# Mutations in a nanobody designed against a DUF721 domain-containing protein

Target, a DUF721 domain-containing protein from Candidatus Cloacimonadota: MSLKPIDNNLKELISRIGGERYHRFINVFMAWKSVVGELMAERSYPIRLDKNTLFVGVQNSAWMQELMLLKPDIIQKYKEKHNEELSDIVFLITSTRKRR

Starting nanobody (VHH): QVQLQESGGGLVQAGGSLRLSCAASGNTIRRNTYGWYRQAPGKERELVASILLSGLPLYADSVKGRFTISRDNAKNTVYLQMNSLKPEDTAVYYCAATNGLTGYYSLGDNSAFDYWGQGTQVTVSS

Predicted structure:
């Protein structure tokens, strides 16, 4: 049984809220290389943003250790240079795309 | 706010070894990335080696396998052990440092490092 669509105003509001959160993640994703530099950006990438916690995939444990030491600097640079306030970054080892 | 002083340069015959030291002082020196650069007469300054916050070393291809960078946090000193020296290694060697993320942008980019030492001469005779 098909139901009538929800009110257009409510539907538009829900879409705008979802769109704004998606745009925030895209902004954070696109800034990653400028925040961490080419060396680290070739070995890691943002996966998702959950509230103010950024999840980042990393090639292996050696580069994860490096990024964990840089975490305070990364958070500060997002705040200062990109007006993005992150409360935490969670690093995960991922078997990600090959880099040439 | 970081001061760097190189030492250990000198004259050495090809095939020989030298160990350069870079004494660091100032604020936040344990949060620095360090690099060794060199500049031969009439040439551009080039990155030789860097050491990241975790102690992970990176090397230029021209010195890989011959040079070793290391740091001693207790002495606030960075070292460059140079083995199997060649006449083409002749240059003034500079220690460089930067705080936080800046040193991760490019190994060959002089603008990545905020603080520089005065340099120490290394001369390798054939």
């Amino acid at each position: 049984m098909s139901l009538k669509p929800i009110d257009n105003n409510l539907k538009e509001l829900i879409s705008r809220i979802g769109g704004e959160r998606y745009h925030r993640f895209i902004n954070v994703f696109m800034a990653w290389k400028s925040v961490v530099g080419e060396l680290m950006a070739e070995r890691s990438y943002p996966i998702r943003l959950d509230k103010n916690t950024l999840f980042v995939g990393v090639q292996n444990s050696a580069w994860m250790q490096e990024l964990m030491l840089l975490k305070p600097d990364i958070i500060q640079k997002y705040k200062e240079k990109h007006n993005e306030e992150l409360s935490d970054i969670v690093f995960l080892i991922t078997s990600t795309r090959k880099r040439r | 706010q970081v001061q760097l002083q190189e030492s250990g340069g000198g004259l050495v015959q090809a095939g020989g070894s030298l160990r350069l030291s870079c004494a660091a002082s100032g604020n936040t020196i344990r949060r620095n990335t360090y690099g060794w650069y060199r500049q031969a007469p009439g040439k551009e300054r080039e990155l030789v080696a860097s050491i990241l916050l975790s102690g992970l070393p990176l090397y230029a291809d021209s010195v890989k396998g011959r040079f070793t960078i290391s740091r001693d946090n207790a002495k606030n000193t960075v070292y460059l052990q140079m083995n199997s020296l060649k006449p083409e290694d002749t240059a003034v060697y500079y220690c460089a440092a930067t705080n936080g993320l800046t040193g991760y942008y490019s190994l060959g980019d002089n603008s990545a490092f905020d603080y520089w030492g005065q340099g120490t001469q290394v001369t390798v005779s054939s």

The target site was largely helical and comprised Val35 to Met40, Ala62, Trp63, Gln65, Glu66, Leu69, Leu70, Asp73, Ile74 and Lys77. The starting binder engaged it through Arg31 in CDR1, through Leu52, Leu53, Ser54 and Leu56 in CDR2, and through Leu101, Tyr104 and Tyr105 in CDR3. Numbering is sequential along each chain and follows no antibody scheme.

Nothing was measured in the laboratory; all structures and effects on binding were computed. Each mutant was built on, and compared with, the best design up to that point, called the working design.

## L53F

L53F decreased the predicted affinity relative to the working design. The binder's Leu53 had rested against target Leu69 and Leu70 while its backbone hydrogen-bonded to Glu66. The mutant could not be placed reliably, so its contacts were unknown, but a rigid ring may fit these leucines less well than a branched chain.

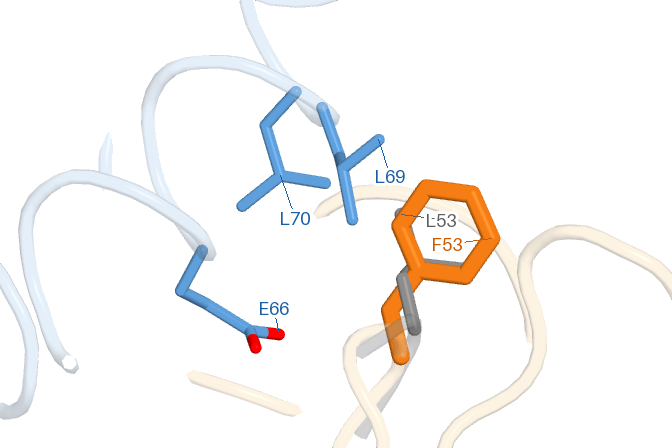
L53F beside target Glu66, Leu69 and Leu70, with the old side chain in gray, the new one in orange and target residues in blue. Each close-up shows one of several predicted models, with close polar atoms joined by dashes; a bond that most other predictions lack is treated as absent in the text.

## S54Q

For S54Q, the computed result was a loss of binding. The binder's Ser54 had hydrogen-bonded to target Glu66 through both backbone and side chain. No dependable pose emerged; glutamine can also donate hydrogen bonds, but was probably too long to reproduce this close arrangement.

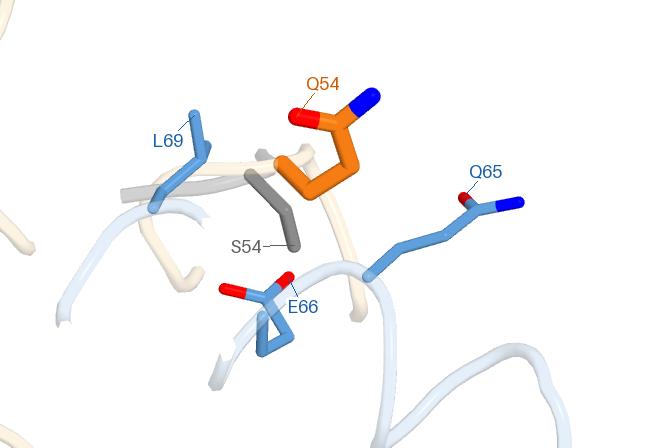
S54Q with target Gln65, Glu66 and Leu69.

## L52F, L53F, L58F and Y105R

Where L52F, L53F, L58F and Y105R were made together, modelled affinity slipped. In the binder, Leu52 had packed against target Trp63 and Glu66, Leu58 had grazed Leu39, and Tyr105 had covered Val36 and Gly37 and hydrogen-bonded to Lys77. The pose became uncertain. Arginine near Lys77 might be repelled, but L53F had already been unfavorable alone, and the effects could not be separated.

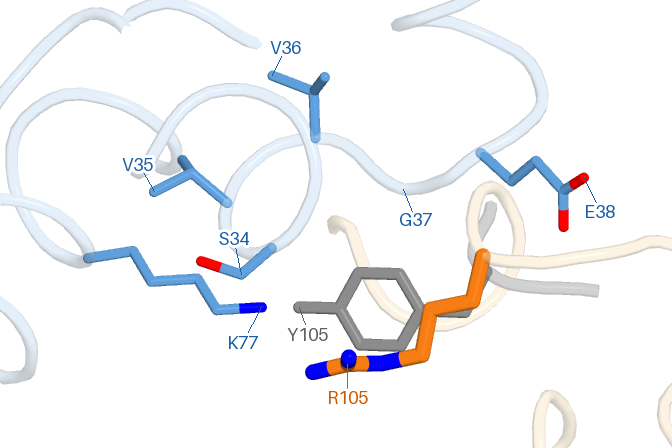
Y105R with target Ser34, Val35, Val36, Gly37, Glu38 and Lys77.

## L52W

Carrying L52W, the binder was predicted to interact more weakly than the working design. No reliable pose replaced the packing of Leu52 on target Trp63 and Glu66. The large indole possibly could not occupy the space that suited leucine.

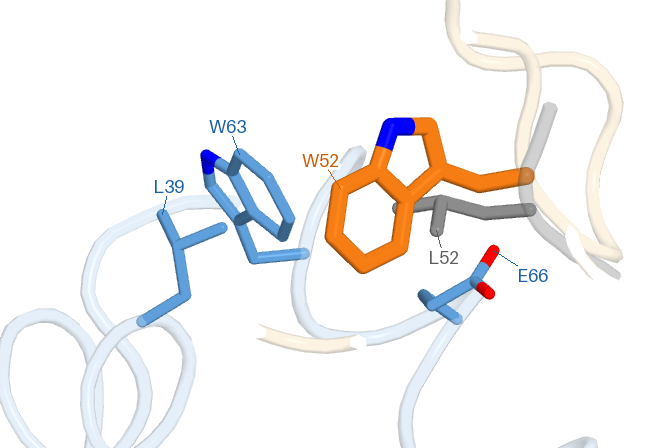
L52W with target Leu39, Trp63 and Glu66.

## L52V and L56Y

With L52V and L56Y installed, the nanobody was modelled as a far inferior binder. Both CDR2 leucines had lain against target Trp63, and the mutant had no well-defined placement. Shortening one side chain and enlarging the other may have spoiled their joint fit around the tryptophan, although neither mutation was examined alone.

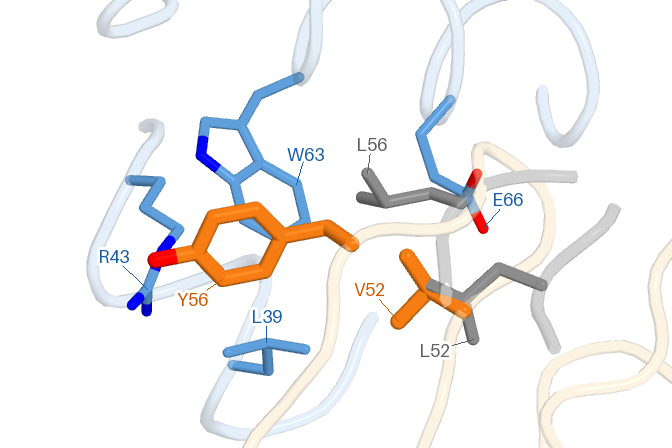
L52V and L56Y with target Leu39, Arg43, Trp63 and Glu66.

## R31N

Introducing R31N impaired predicted binding. The binder's Arg31 had formed a salt bridge with target Asp73 and a hydrogen bond to the backbone of Leu69. Asparagine has neither the charge nor the reach of arginine, which plausibly explained why a credible pose was no longer found.

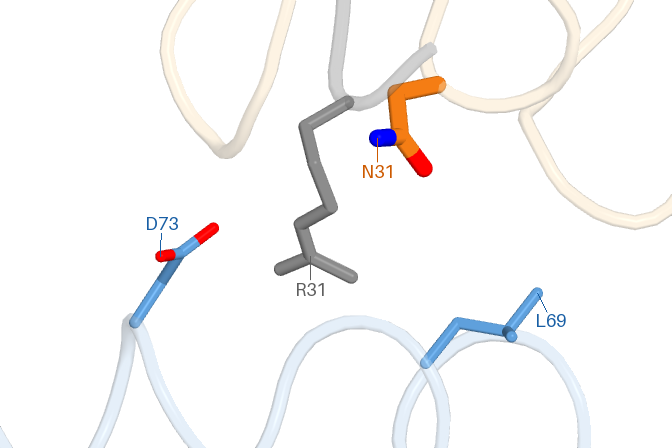
R31N with target Leu69 and Asp73.

## L56I and D114A

L56I with D114A increased the predicted affinity, and this mutant became the working design. The binder's Ile56 packed on target Trp63 as leucine had, keeping a nonpolar side chain against the ring. Position 114 in CDR3 made no stable target contact before or after. The contacts therefore did not explain the gain or assign it to either mutation.

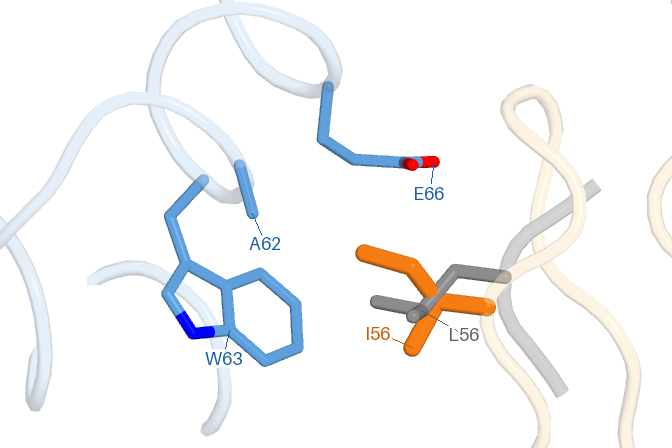
L56I with target Ala62, Trp63 and Glu66.

## N110P and F113W

For N110P with F113W, the computed result was a gain in binding, and both were carried forward. Neither CDR3 position touched the target consistently in either form. Proline restricts the backbone and tryptophan offers more surface for internal packing, so a better-organized loop was one possible, unconfirmed explanation.

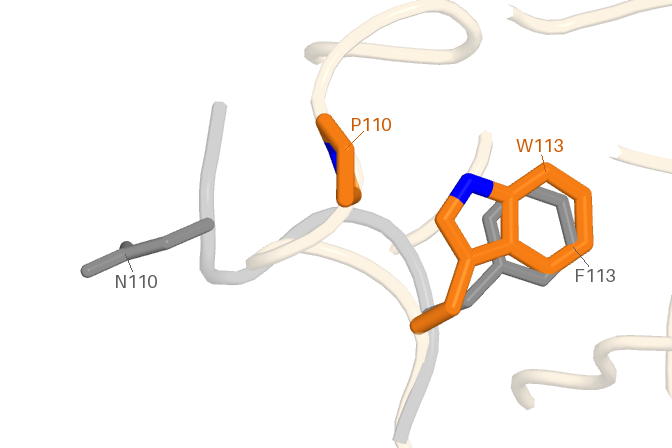
N110P and F113W, with the old binder laid onto the new pose and no target residue near enough to draw.

## G103V, Y105D, S106N and L107I

Where G103V, Y105D, S106N and L107I were combined, modelled affinity climbed, and all four entered the working design. The binder's Tyr105 had by then packed on target Val35, Val36, Gly37 and Lys77, with hydrogen bonds to Lys77 and the Val35 backbone. Asp105 kept only the Gly37 contact. Positions 103 and 106 stayed off the target, and position 107 lost a marginal contact with Leu39.

The binder's unchanged Tyr104, however, gained packing on target Leu39 and a backbone-to-backbone hydrogen bond with it. Closer seating of this part of CDR3 may have outweighed the lost contacts, though this mutant alone could not show which mutation was responsible.

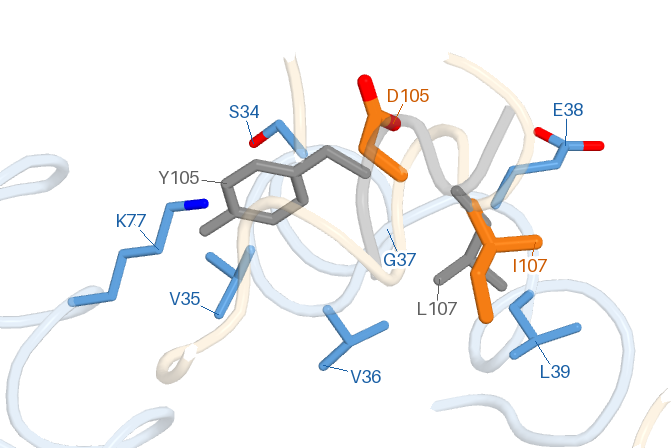
Y105D and L107I with target Ser34 to Leu39 and Lys77.

## L52R, L53Q, L58V and L101I

Carrying L52R, L53Q, L58V and L101I, the binder was predicted to interact far more weakly, and its pose was unresolved. Leu52 and Leu53 had made largely nonpolar contacts, Leu58 had packed on target Leu39, and Leu101 had lain among Val35, Leu70, Asp73, Ile74 and Lys77. Putting charged and polar groups into the CDR2 packing was a likely cost, but the two conservative mutations could also have contributed.

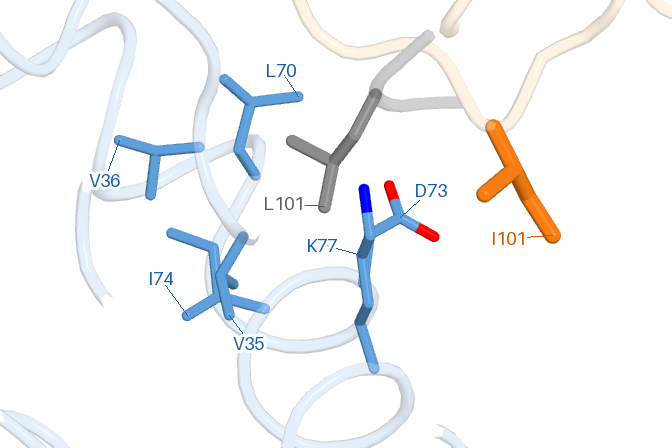
L101I, laid onto the earlier design's pose, with target Val35, Val36, Leu70, Asp73, Ile74 and Lys77.

## L53Y and L101F

With L53Y and L101F installed, the nanobody was expected to be a much poorer binder. Both leucines had touched target Leu70, and no trustworthy pose was obtained with rings in their place. Crowding around Leu70 was a reasonable inference, consistent with L53F.

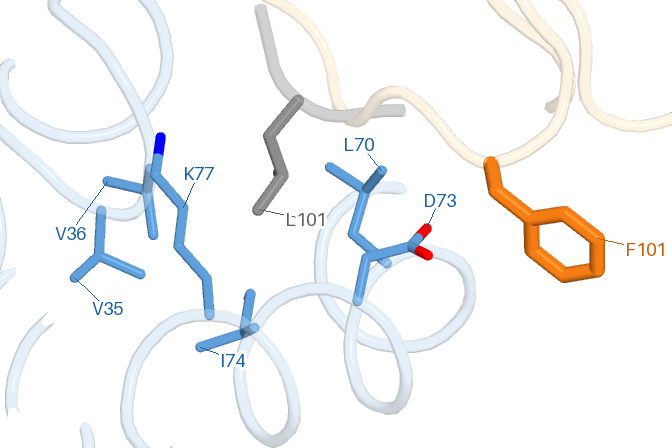
L101F, laid onto the earlier design's pose, with target Val35, Val36, Leu70, Asp73, Ile74 and Lys77.

## R31Q and L52H

Introducing R31Q and L52H severely impaired predicted binding and left the placement uncertain. Neutral glutamine could not replace the binder's salt bridge to target Asp73, and histidine put a polar ring where leucine had met Trp63 and Glu66. Either change might have driven the loss.

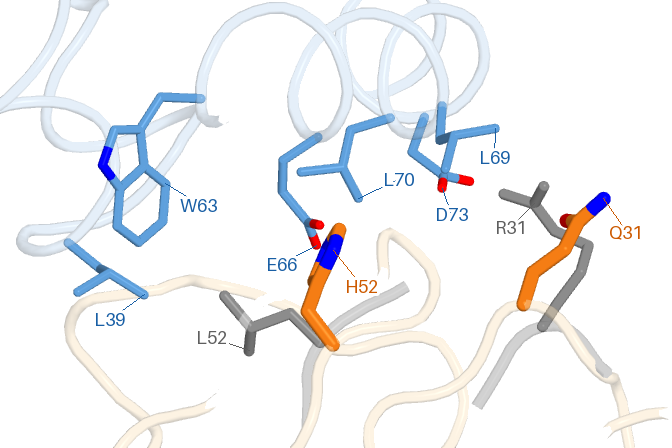
R31Q and L52H, laid onto the earlier design's pose, with target Leu39, Trp63, Glu66, Leu69, Leu70 and Asp73.

## L101F and Y104K

L101F with Y104K greatly decreased the predicted affinity. The binder's Phe101 touched only target Asp73, losing Val35, Leu70, Ile74 and Lys77. Tyr104 had packed on target Leu39, Met40, Glu66 and Leu70, hydrogen-bonded to Glu66, and paired its backbone with those of Glu38 and Leu39. Lys104 made no lasting contact, despite its potential attraction to Glu66. Much of the CDR3 interface was thus gone, suggesting that charge could not substitute for fit.

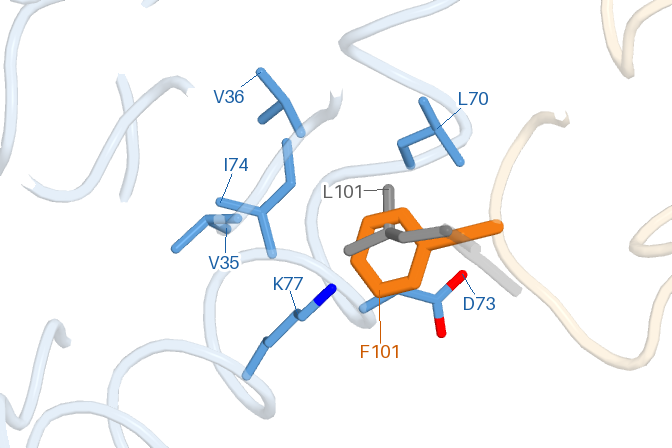
L101F with target Val35, Val36, Leu70, Asp73, Ile74 and Lys77.

## T33V

For T33V, the computed result was a gain in binding, and the mutation joined the working design. This CDR1 position had no persistent target contact as threonine or valine, so the interface offered no direct explanation. Exchanging a hydroxyl for a methyl group might have improved packing within the nanobody.

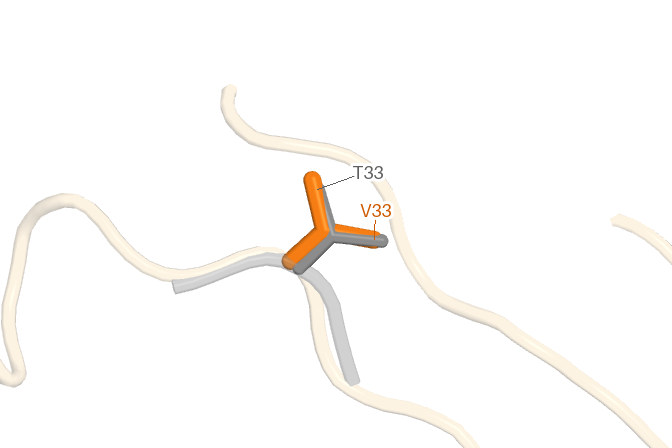
T33V, with no target residue close enough to be drawn.

## L52R

Where L52R was made alone, modelled affinity fell sharply and no convincing pose remained. Arginine could in principle have paired with target Glu66 or stacked on Trp63, both neighbors of the binder's Leu52. Together with L52W, the result instead suggested a need for a medium-sized nonpolar side chain.

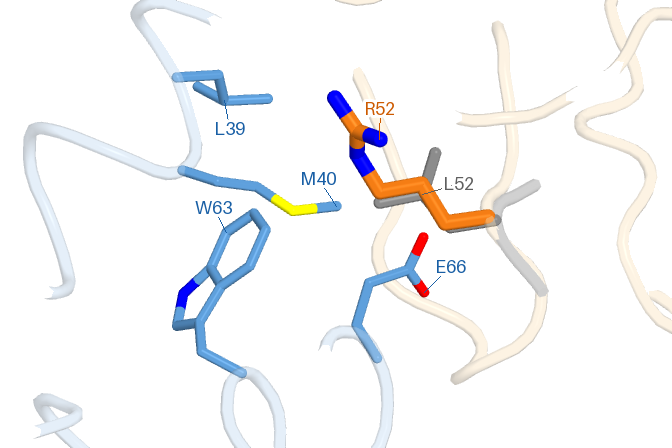
L52R with target Leu39, Met40, Trp63 and Glu66.

## R31S, L53Y, S54A and G100W

Carrying R31S, L53Y, S54A and G100W, the binder was predicted to interact far more weakly, and its pose shifted. Ser31 lost the bonds to target Asp73 and Leu69. Tyr53 packed on Gln65 and Leu69 but left Leu70. Ala54 touched Ala62 and kept the backbone bond to Glu66, but lacked the hydroxyl bond.

The binder's Trp100, replacing a glycine that had only brushed Asp73, packed on target Leu39, Met40 and Leu70 and hydrogen-bonded to the Val36 backbone. Binder Arg30 and Asn99 took up bonds to Asp73. Meanwhile Ile56 lost target Ala62, and Leu101 exchanged Val35 and Lys77 for Val36. The new contacts evidently did not compensate for those displaced.

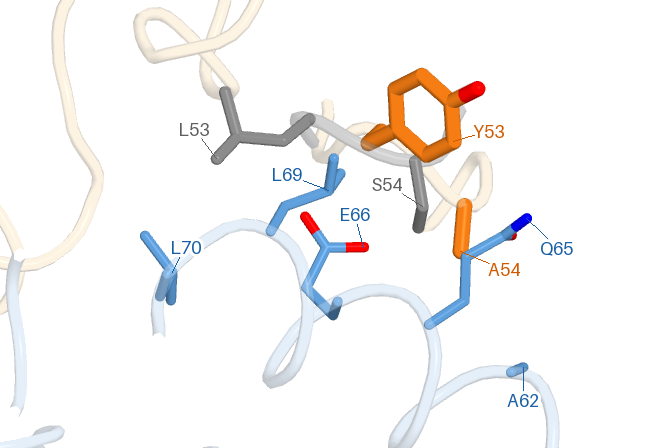
S54A and L53Y with target Ala62, Gln65, Glu66, Leu69 and Leu70.

## R31N and L52T

With R31N and L52T installed, the nanobody was modelled as a markedly inferior binder, without a reliable pose. R31N again removed the charge facing target Asp73. The shorter, more polar threonine probably also covered Trp63 and Glu66 less well than leucine, although its share was not isolated.

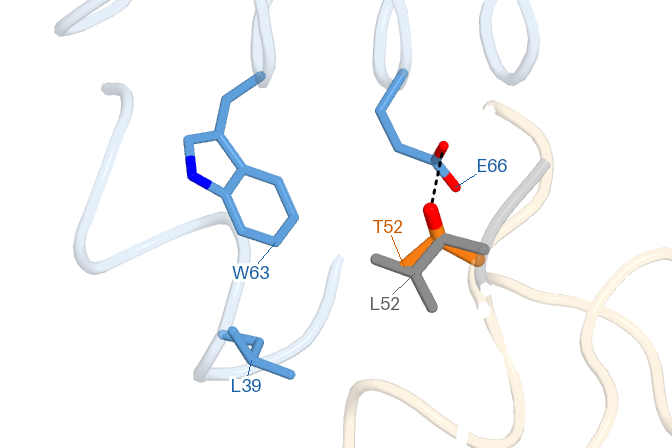
L52T with target Leu39, Trp63 and Glu66.

## D105Y

Introducing D105Y, a return to the starting residue, impaired predicted binding. The binder's Asp105 had touched target Gly37 and hydrogen-bonded to the Glu38 backbone. Tyr105 packed on Ser34 and Gly37 and hydrogen-bonded to Lys77 and the backbones of Ser34 and Val35. However, the neighboring Tyr104 lost its backbone pairing with target Glu38 and Leu39. This single mutation implied that aspartate helped by permitting that pairing, which appeared to matter more than the tyrosine's own contacts.

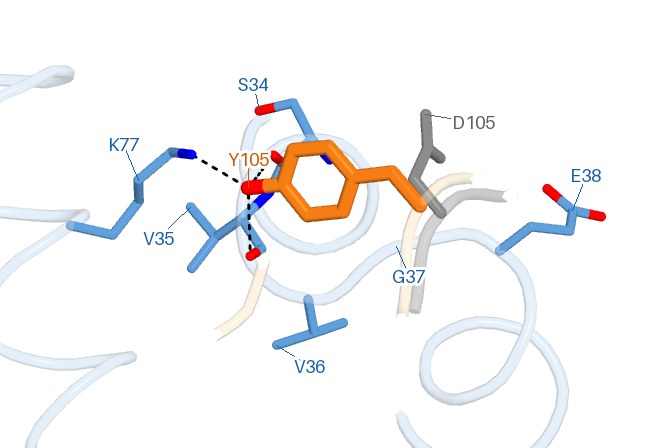
D105Y with target Ser34, Val35, Val36, Gly37, Glu38 and Lys77.

## S54D, L58F, G100T and L101V

S54D, L58F, G100T and L101V together strongly decreased the predicted affinity, and the binder could not be positioned with confidence. Asp54 would bring a negative charge to target Glu66, and Val101 would reach less far toward Leu70 and Ile74. Phe58 and Thr100 added bulk near Leu39 and Asp73, respectively. None could be singled out as the cause.

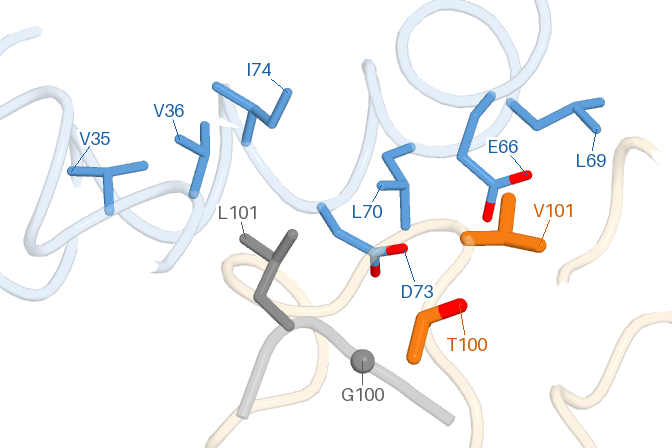
L101V and G100T, laid onto the earlier design's pose, with target Val35, Val36, Glu66, Leu69, Leu70, Asp73 and Ile74.

## The final design

The best design overall carried T33V, L56I, G103V, Y105D, S106N, L107I, N110P, F113W and D114A. It was predicted to bind far better than the starting nanobody, with a confidently modelled interface.

Final sequence: QVQLQESGGGLVQAGGSLRLSCAASGNTIRRNVYGWYRQAPGKERELVASILLSGIPLYADSVKGRFTISRDNAKNTVYLQMNSLKPEDTAVYYCAATNGLTVYDNIGDPSAWAYWGQGTQVTVSS

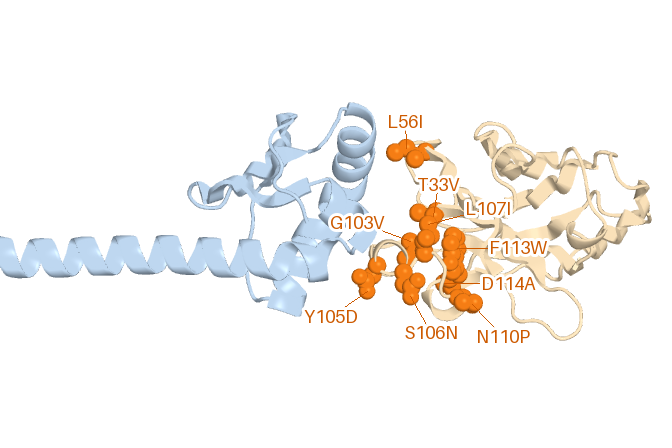
The final complex, with the target in pale blue, the binder in pale orange and side chains that differ from the start as orange spheres.

## What the predictions favored at this site

In CDR1 and CDR2, the predictions favored a long, positive side chain at binder position 31 for target Asp73 and a small hydrogen-bond donor at 54 for Glu66. Medium-sized aliphatic residues supplied the packing: Leu52 and Ile56 on target Trp63, Leu53 on Leu69 and Leu70, and Leu58 on Leu39.

In CDR3, they favored Leu101 against target Val35, Leu70 and Ile74, and Tyr104, whose ring covered Leu39, Met40 and Leu70 while its hydroxyl reached Glu66. Asp105 was preferred to tyrosine, apparently because it let the binder's backbone pair with target Glu38 and Leu39. The evidence at 56, 58, 101 and 104 came only from combined mutations. Position 33 and the CDR3 residues outside the interface offered room for predicted gains that direct contacts did not explain.

The predictions disfavored removing the charge at 31, placing a ring or arginine at 52, placing a ring at 53, lengthening Ser54, and adding side-chain contacts at 105 at the expense of the neighboring backbone hydrogen bonds.